Designing a minibinder against the Crenobacter Rho-binding antiterminator

The site on this target, the Rho-binding antiterminator from Crenobacter, posed a mixed chemical problem. A helix and neighboring strands placed hydrophobic side chains among acidic ones, so a binder had to cover the former without stranding the latter away from water. All structures and outcomes here were computed, and none was checked by experiment.

Target: MAGENMARPLCCKNPVFQESTMSSTYRPVACDYYSELELTCLSRKRCAIHYHDDAGREFETLARITDLVTRDAQEFAVLDDGGEIRLDRLISVDGKRRADYGEE

Starting binder: SLSVEELIKQAKDLIKEIEKVAPNSKYPYKIKNLIKMIKKSGMSEKEKIKLLKLLKKYLKKKLKKFKKQQ

Modelled complex:
Amino acid sequence: MAGENMARPLCCKNPVFQESTMSSTYRPVACDYYSELELTCLSRKRCAIHYHDDAGREFETLARITDLVTRDAQEFAVLDDGGEIRLDRLISVDGKRRADYGEE
Amino acid sequence: SLSVEELIKQAKDLIKEIEKVAPNSKYPYKIKNLIKMIKKSGMSEKEKIKLLKLLKKYLKKKLKKFKKQQ
């Protein structure tokens, strides 16, 4: 639970502020979920994005995913509001819940 | 006007260019899976063409980014 309580004021809706807490190891999302995110990115759909931080605090924003990027073996969704969300912190995008997609 | 098949071929050519400049990247695998999903979808041909044109533009941007990382 490495300090995510200090990561943020919720009022900013900035998903990855902190200083980046490097406290949790990135686990890649299911391939089919990644493909759903790519479709959302290509369609430029402004949609509800639900996610959490390492402390389990939940956030919601309405945004477009403009890119999916990989840095240091971690994958992020880049949003049109300037934020980035590591993919394993996603709860749902456009009603598509990450937990509903299995690893294959 | 390009067909779905022609657009897929152009996307695959771009994927091959990405494989050349970033041989250790898993990105080509992810995009090939996306193409399979688009092909199998129940979307209309017009919607598939629209998405594949967007995919082609996106791949050109990614290729440019991969080249900068060289």

The 70-residue binder began with its second and third helices against the site. Each round altered the best design so far, and a change was kept only if it improved on that design. All changes were in the binder.

Round 1. I38M, in helix 2, was predicted to produce much looser binding than the starting design. Binder Ile38 had rested against target Leu39, whereas the methionine variant could not be placed reliably. A flexible, unbranched chain may have fitted less well, but one small contact hardly explained so large a loss.

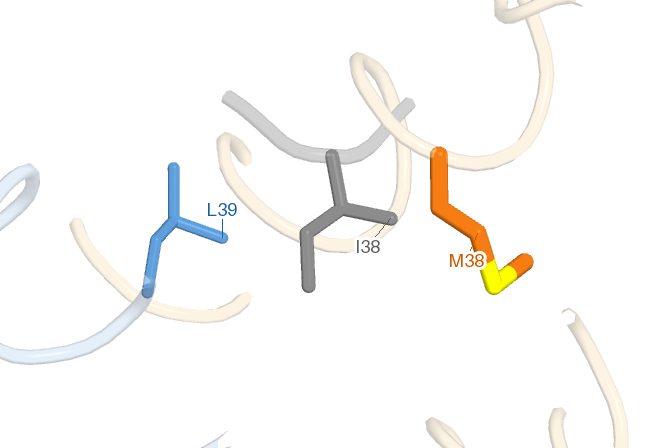
The I38M change near target Leu39, with the old side chain gray, the new one orange and target residues blue. Each close-up shows one of several predicted models, with close polar atoms joined by dashes; only those that persist from model to model count as bonds in the text.

Round 2. The K30P variant was expected to lose a great deal of affinity. Binder Lys30, in helix 2, had lain against target Tyr34 and formed a salt bridge with target Glu75. With proline, no dependable binding arrangement emerged. Proline removed the charge and probably disturbed the helix too.

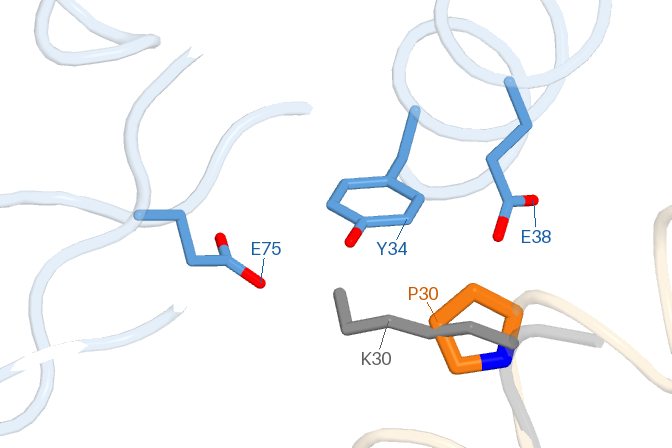
K30P laid onto the earlier design's pose, with target Tyr34, Glu38 and Glu75.

Round 3. With K30M, modelled recognition of the target was far poorer, and the binder's position was again uncertain. Methionine suits a helix and roughly matches lysine's reach, but cannot form a salt bridge with target Glu75. This suggested that the charge mattered beyond any packing on target Tyr34.

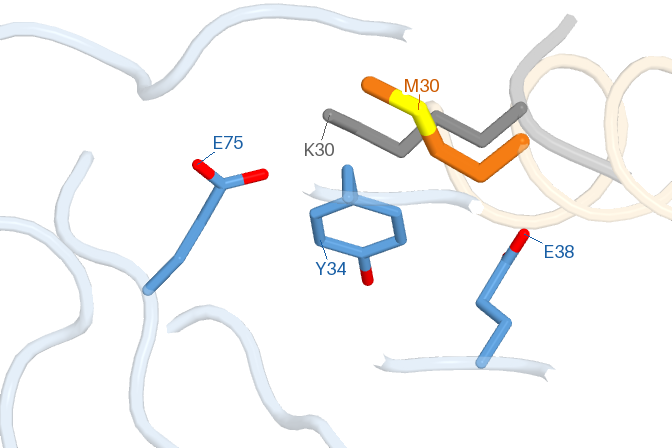
K30M with target Tyr34, Glu38 and Glu75.

Round 4. With M37K in helix 2, the binder was predicted to bind better. Methionine had touched target Ser35 and Leu39. Lysine kept both contacts, lay along target Glu36, and formed salt bridges with it and target Asp32, plausibly a better match for this acidic stretch. Binder Leu51 also reached target Leu42, although binder Ile38 left target Leu39 and binder Lys61 approached the like-charged target Arg44. This became the best design so far.

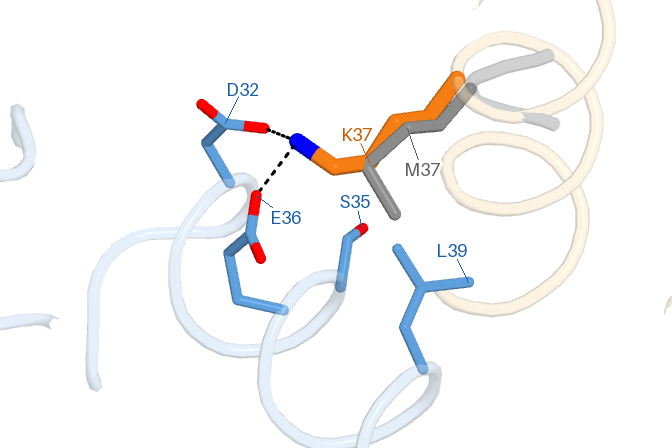
M37K with target Asp32, Ser35, Glu36 and Leu39.

Round 5. L55A, in helix 3, produced looser computed binding. Binder Leu55 had covered target Leu42, which alanine only grazed. Binder Leu34 picked up a contact there, but binder Leu51 lost its own, and binder Lys37 stopped packing against target Ser35 and Glu36. The methyl group was apparently too small to cover the target leucine.

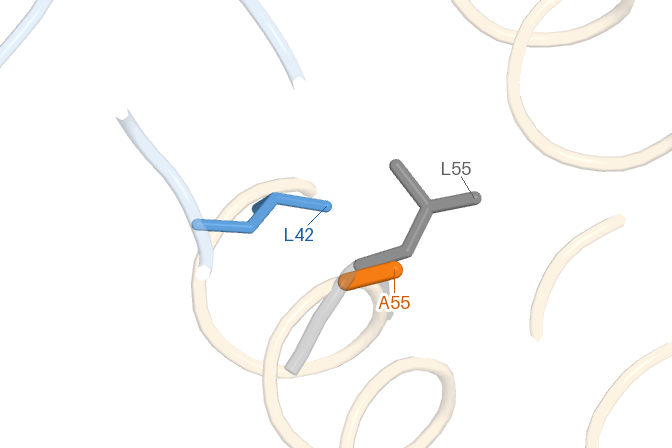
L55A with target Leu42.

Round 6. The N33E variant was expected to lose much of its affinity. Binder Asn33, in helix 2, had only brushed target Cys31 and Ser35, and glutamate found no lasting partner. The binder shifted, and its Leu51 came away from target Leu39 and Leu42. The likely trouble was a new negative charge facing an already acidic helix.

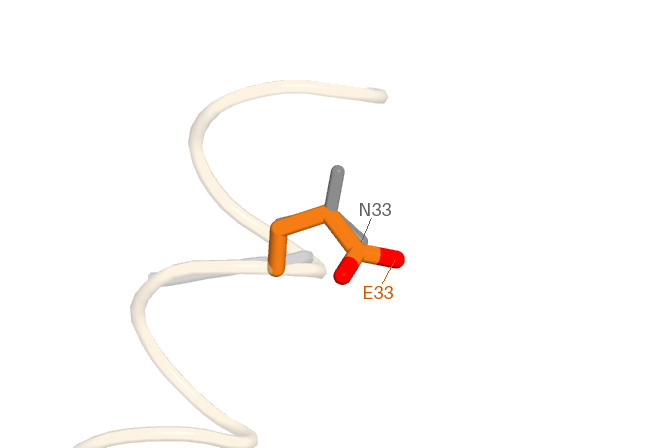
N33E with the old binder laid onto the new pose and no target residue near enough to draw.

Round 7. In the K37Q variant, predicted recognition was far poorer than in the best design so far. Binder Lys37 had paired with target Asp32 and Glu36, while glutamine held no consistent contact and the binder docked differently. Glutamine offered neither lysine's charge nor the hydrophobic surface of the original methionine, which may explain why it fared so badly.

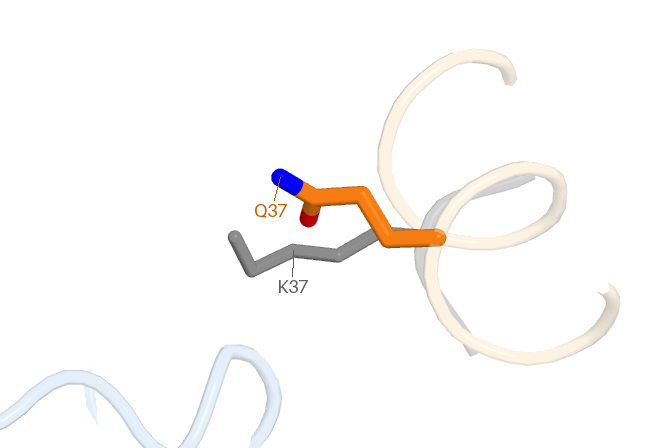
K37Q with the old binder laid onto the new pose and no target residue within drawing range.

Round 8. With L34V in helix 2, the binder was modelled as binding worse. Valine touched the same target residues as leucine: Ser35, Glu38 and Leu39. Binder Ile31, Ile38 and Tyr58 even gained contacts, though binder Leu51 lost target Leu39. The contacts gave no clear explanation, but the shorter, β-branched valine may have filled the space less well, and it is a poorer helix former.

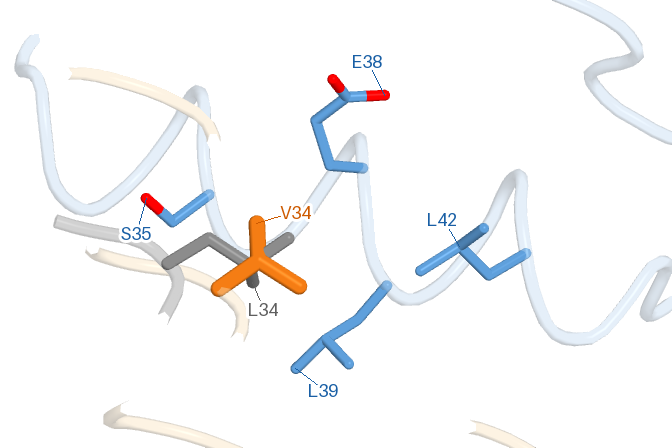
L34V with target Ser35, Glu38, Leu39 and Leu42.

Round 9. K30A produced much looser predicted binding. Alanine still touched target Tyr34, but the salt bridge to target Glu75 was gone. Binder Leu34, Lys37 and Leu51 each lost a contact as well, suggesting that the lysine had helped seat the wider interface.

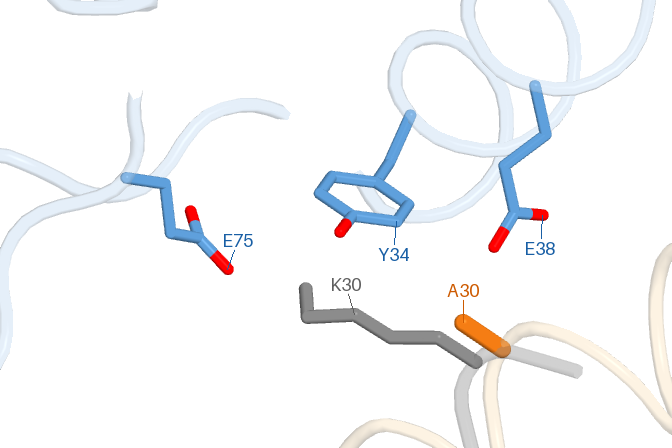
K30A with target Tyr34, Glu38 and Glu75.

Round 10. The K62L variant was expected to suffer a large drop in affinity. Binder Lys62, in helix 3, had made a salt bridge to target Asp67 and a hydrogen bond to the backbone of target Leu68. Leucine's side chain could do neither, and the model settled on no trustworthy complex.

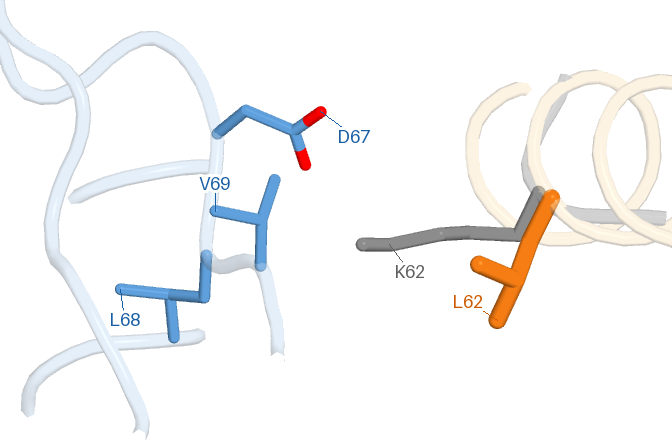
K62L laid onto the earlier design's pose, with target Asp67, Leu68 and Val69.

Round 11. With K30S, computed recognition was poorer. Serine lost the bridge to target Glu75, but touched target Tyr34, hydrogen-bonded to target Glu38 and made a backbone hydrogen bond with target Ser35. Binder Lys26 took up contacts with target Tyr34 and Glu75, and binder Lys61 paired with target Asp67, while binder Leu34 and Lys37 lost some packing. The substitute lysine may explain why this cost less than the other replacements of Lys30.

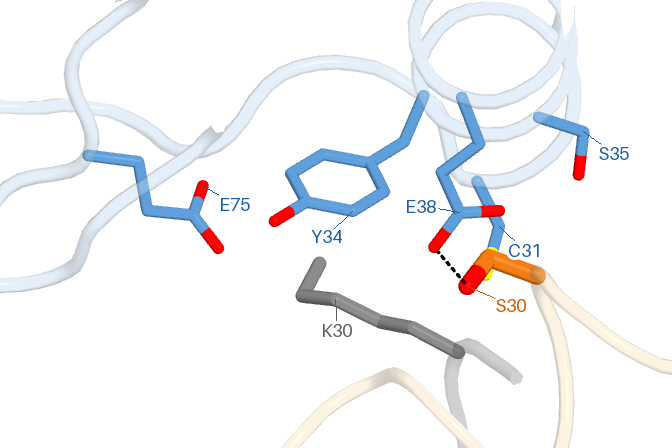
K30S with target Cys31, Tyr34, Ser35, Glu38 and Glu75.

Round 12. With Y29R in helix 2 and L54A in helix 3 together, the binder was predicted to bind better. Binder Tyr29 had only skimmed target Cys31, and arginine made no persistent contact. Alanine sat against target Leu42, which binder Leu54 had by then scarcely reached. Binder Ile38 regained target Leu39, binder Tyr58 packed against target Asp67, and binder Lys61 no longer crowded target Arg44. Closer seating or the added positive charge could have helped, but neither change was tried alone. Both were carried forward.

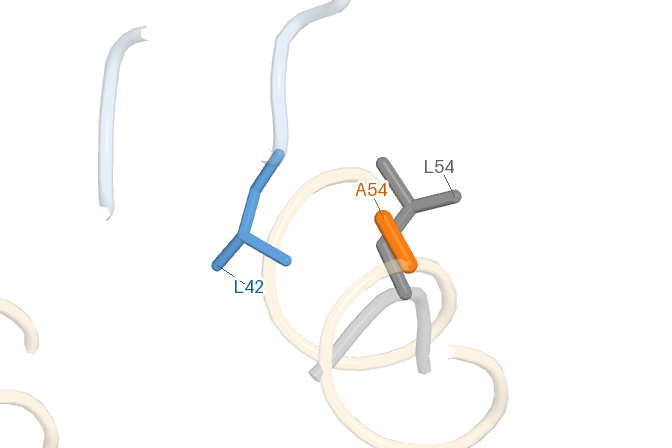
L54A with target Leu42.

Round 13. K62Q produced far looser modelled binding than the best design so far. Glutamine kept neither of lysine's links to target Asp67 and Leu68, and binder Tyr58 lost its packing on target Cys41 and Asp67. Since glutamine can donate hydrogen bonds, polarity alone seemed insufficient without lysine's charge and reach.

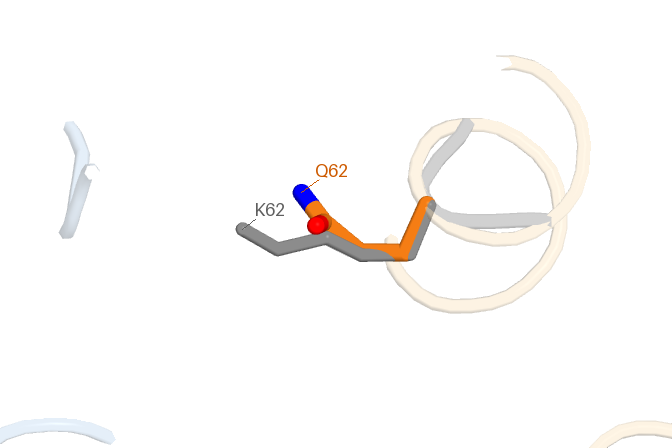
K62Q with the old binder laid onto the new pose and no target residue near enough to draw.

Round 14. The L34F variant was expected to gain affinity. Leucine had been touching target Glu38 and Leu39, and phenylalanine extended this to target Ser35 and Leu42. Binder Ile31 also met target Glu38, although binder Lys37 gave up target Leu39 and Glu36, including that salt bridge. The ring's broader coverage apparently outweighed those losses, in keeping with valine's poorer showing. The change was kept.

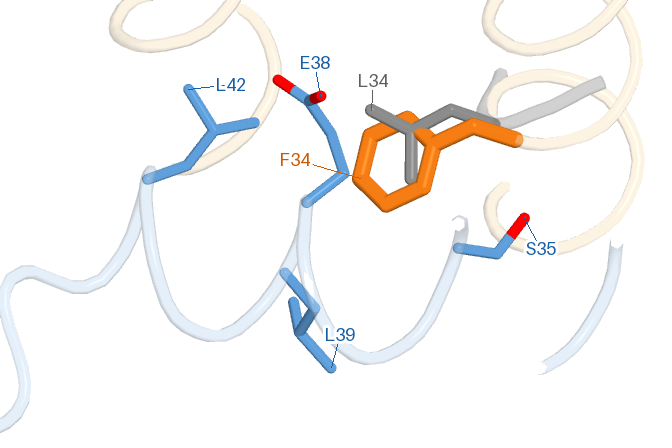
L34F with target Ser35, Glu38, Leu39 and Leu42.

Round 15. With K30A, now on the Phe34 design, predicted recognition was far poorer. The binder adopted another orientation, and lysine's contacts with target Tyr34 and Glu75 gave way to glancing ones between alanine and target Glu36 and Leu39. The added packing evidently could not replace the lysine.

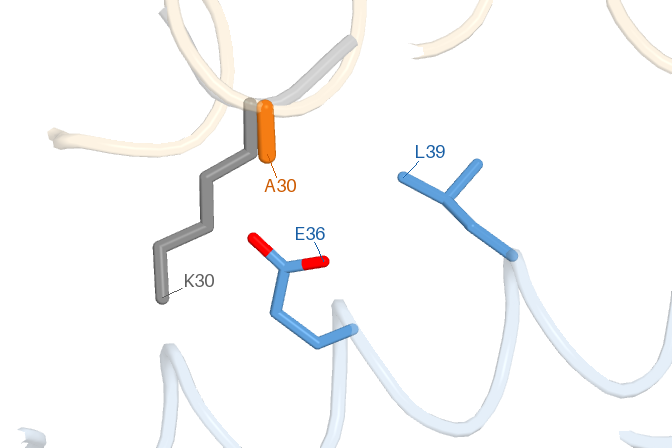
K30A with the old binder laid onto the new pose, showing target Glu36 and Leu39.

Round 16. With K62Q on that same design, the binder was predicted to bind much worse. In place of lysine's bonds to target Asp67 and the Leu68 backbone, there was no credible docked structure at all. This end of the interface still seemed to depend on the charged side chain.

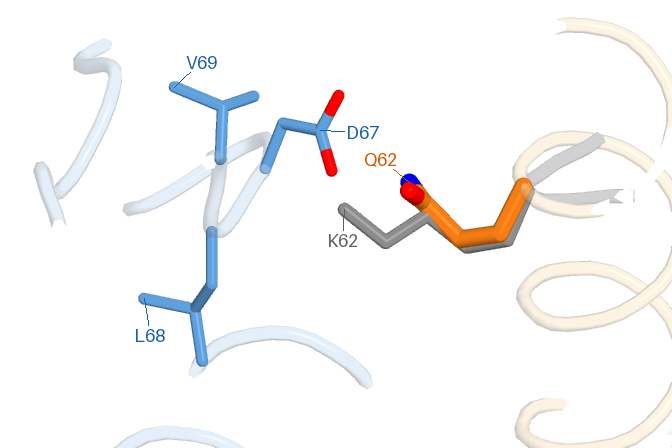
K62Q laid onto the earlier design's pose, with target Asp67, Leu68 and Val69.

The best design overall came from round 14 and carried Y29R, L34F, M37K and L54A. Its interface was modelled with confidence, and its predicted binding was far better than at the start.

Final binder: SLSVEELIKQAKDLIKEIEKVAPNSKYPRKIKNFIKKIKKSGMSEKEKIKLLKALKKYLKKKLKKFKKQQ

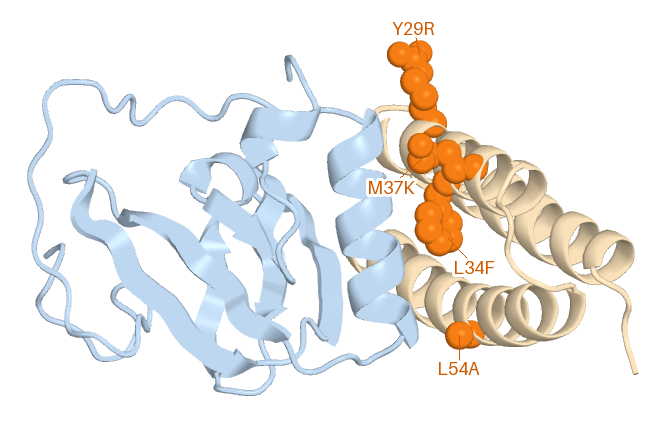
The final complex, with the target pale blue, the binder pale orange and the side chains that differ from the start as orange spheres.

Taken together, the predictions favored a hydrophobic center bordered by lysines. On the binder, Lys30 served target Tyr34 and Glu75, Lys37 served target Asp32, and Lys62 served target Asp67 and the Leu68 backbone. The center preferred a large aromatic at binder position 34 and leucine over alanine at 55, covering target Leu39 and Leu42 with help from binder Leu51. Binder Tyr58 and Lys65 also engaged target Asp67 but were never varied, and Arg29 and Ala54 were supported only as a pair. The models argued against neutralizing the lysines at binder positions 30, 37 or 62, shrinking 34 or 55, placing an acid at 33, or exchanging Ile38 for methionine.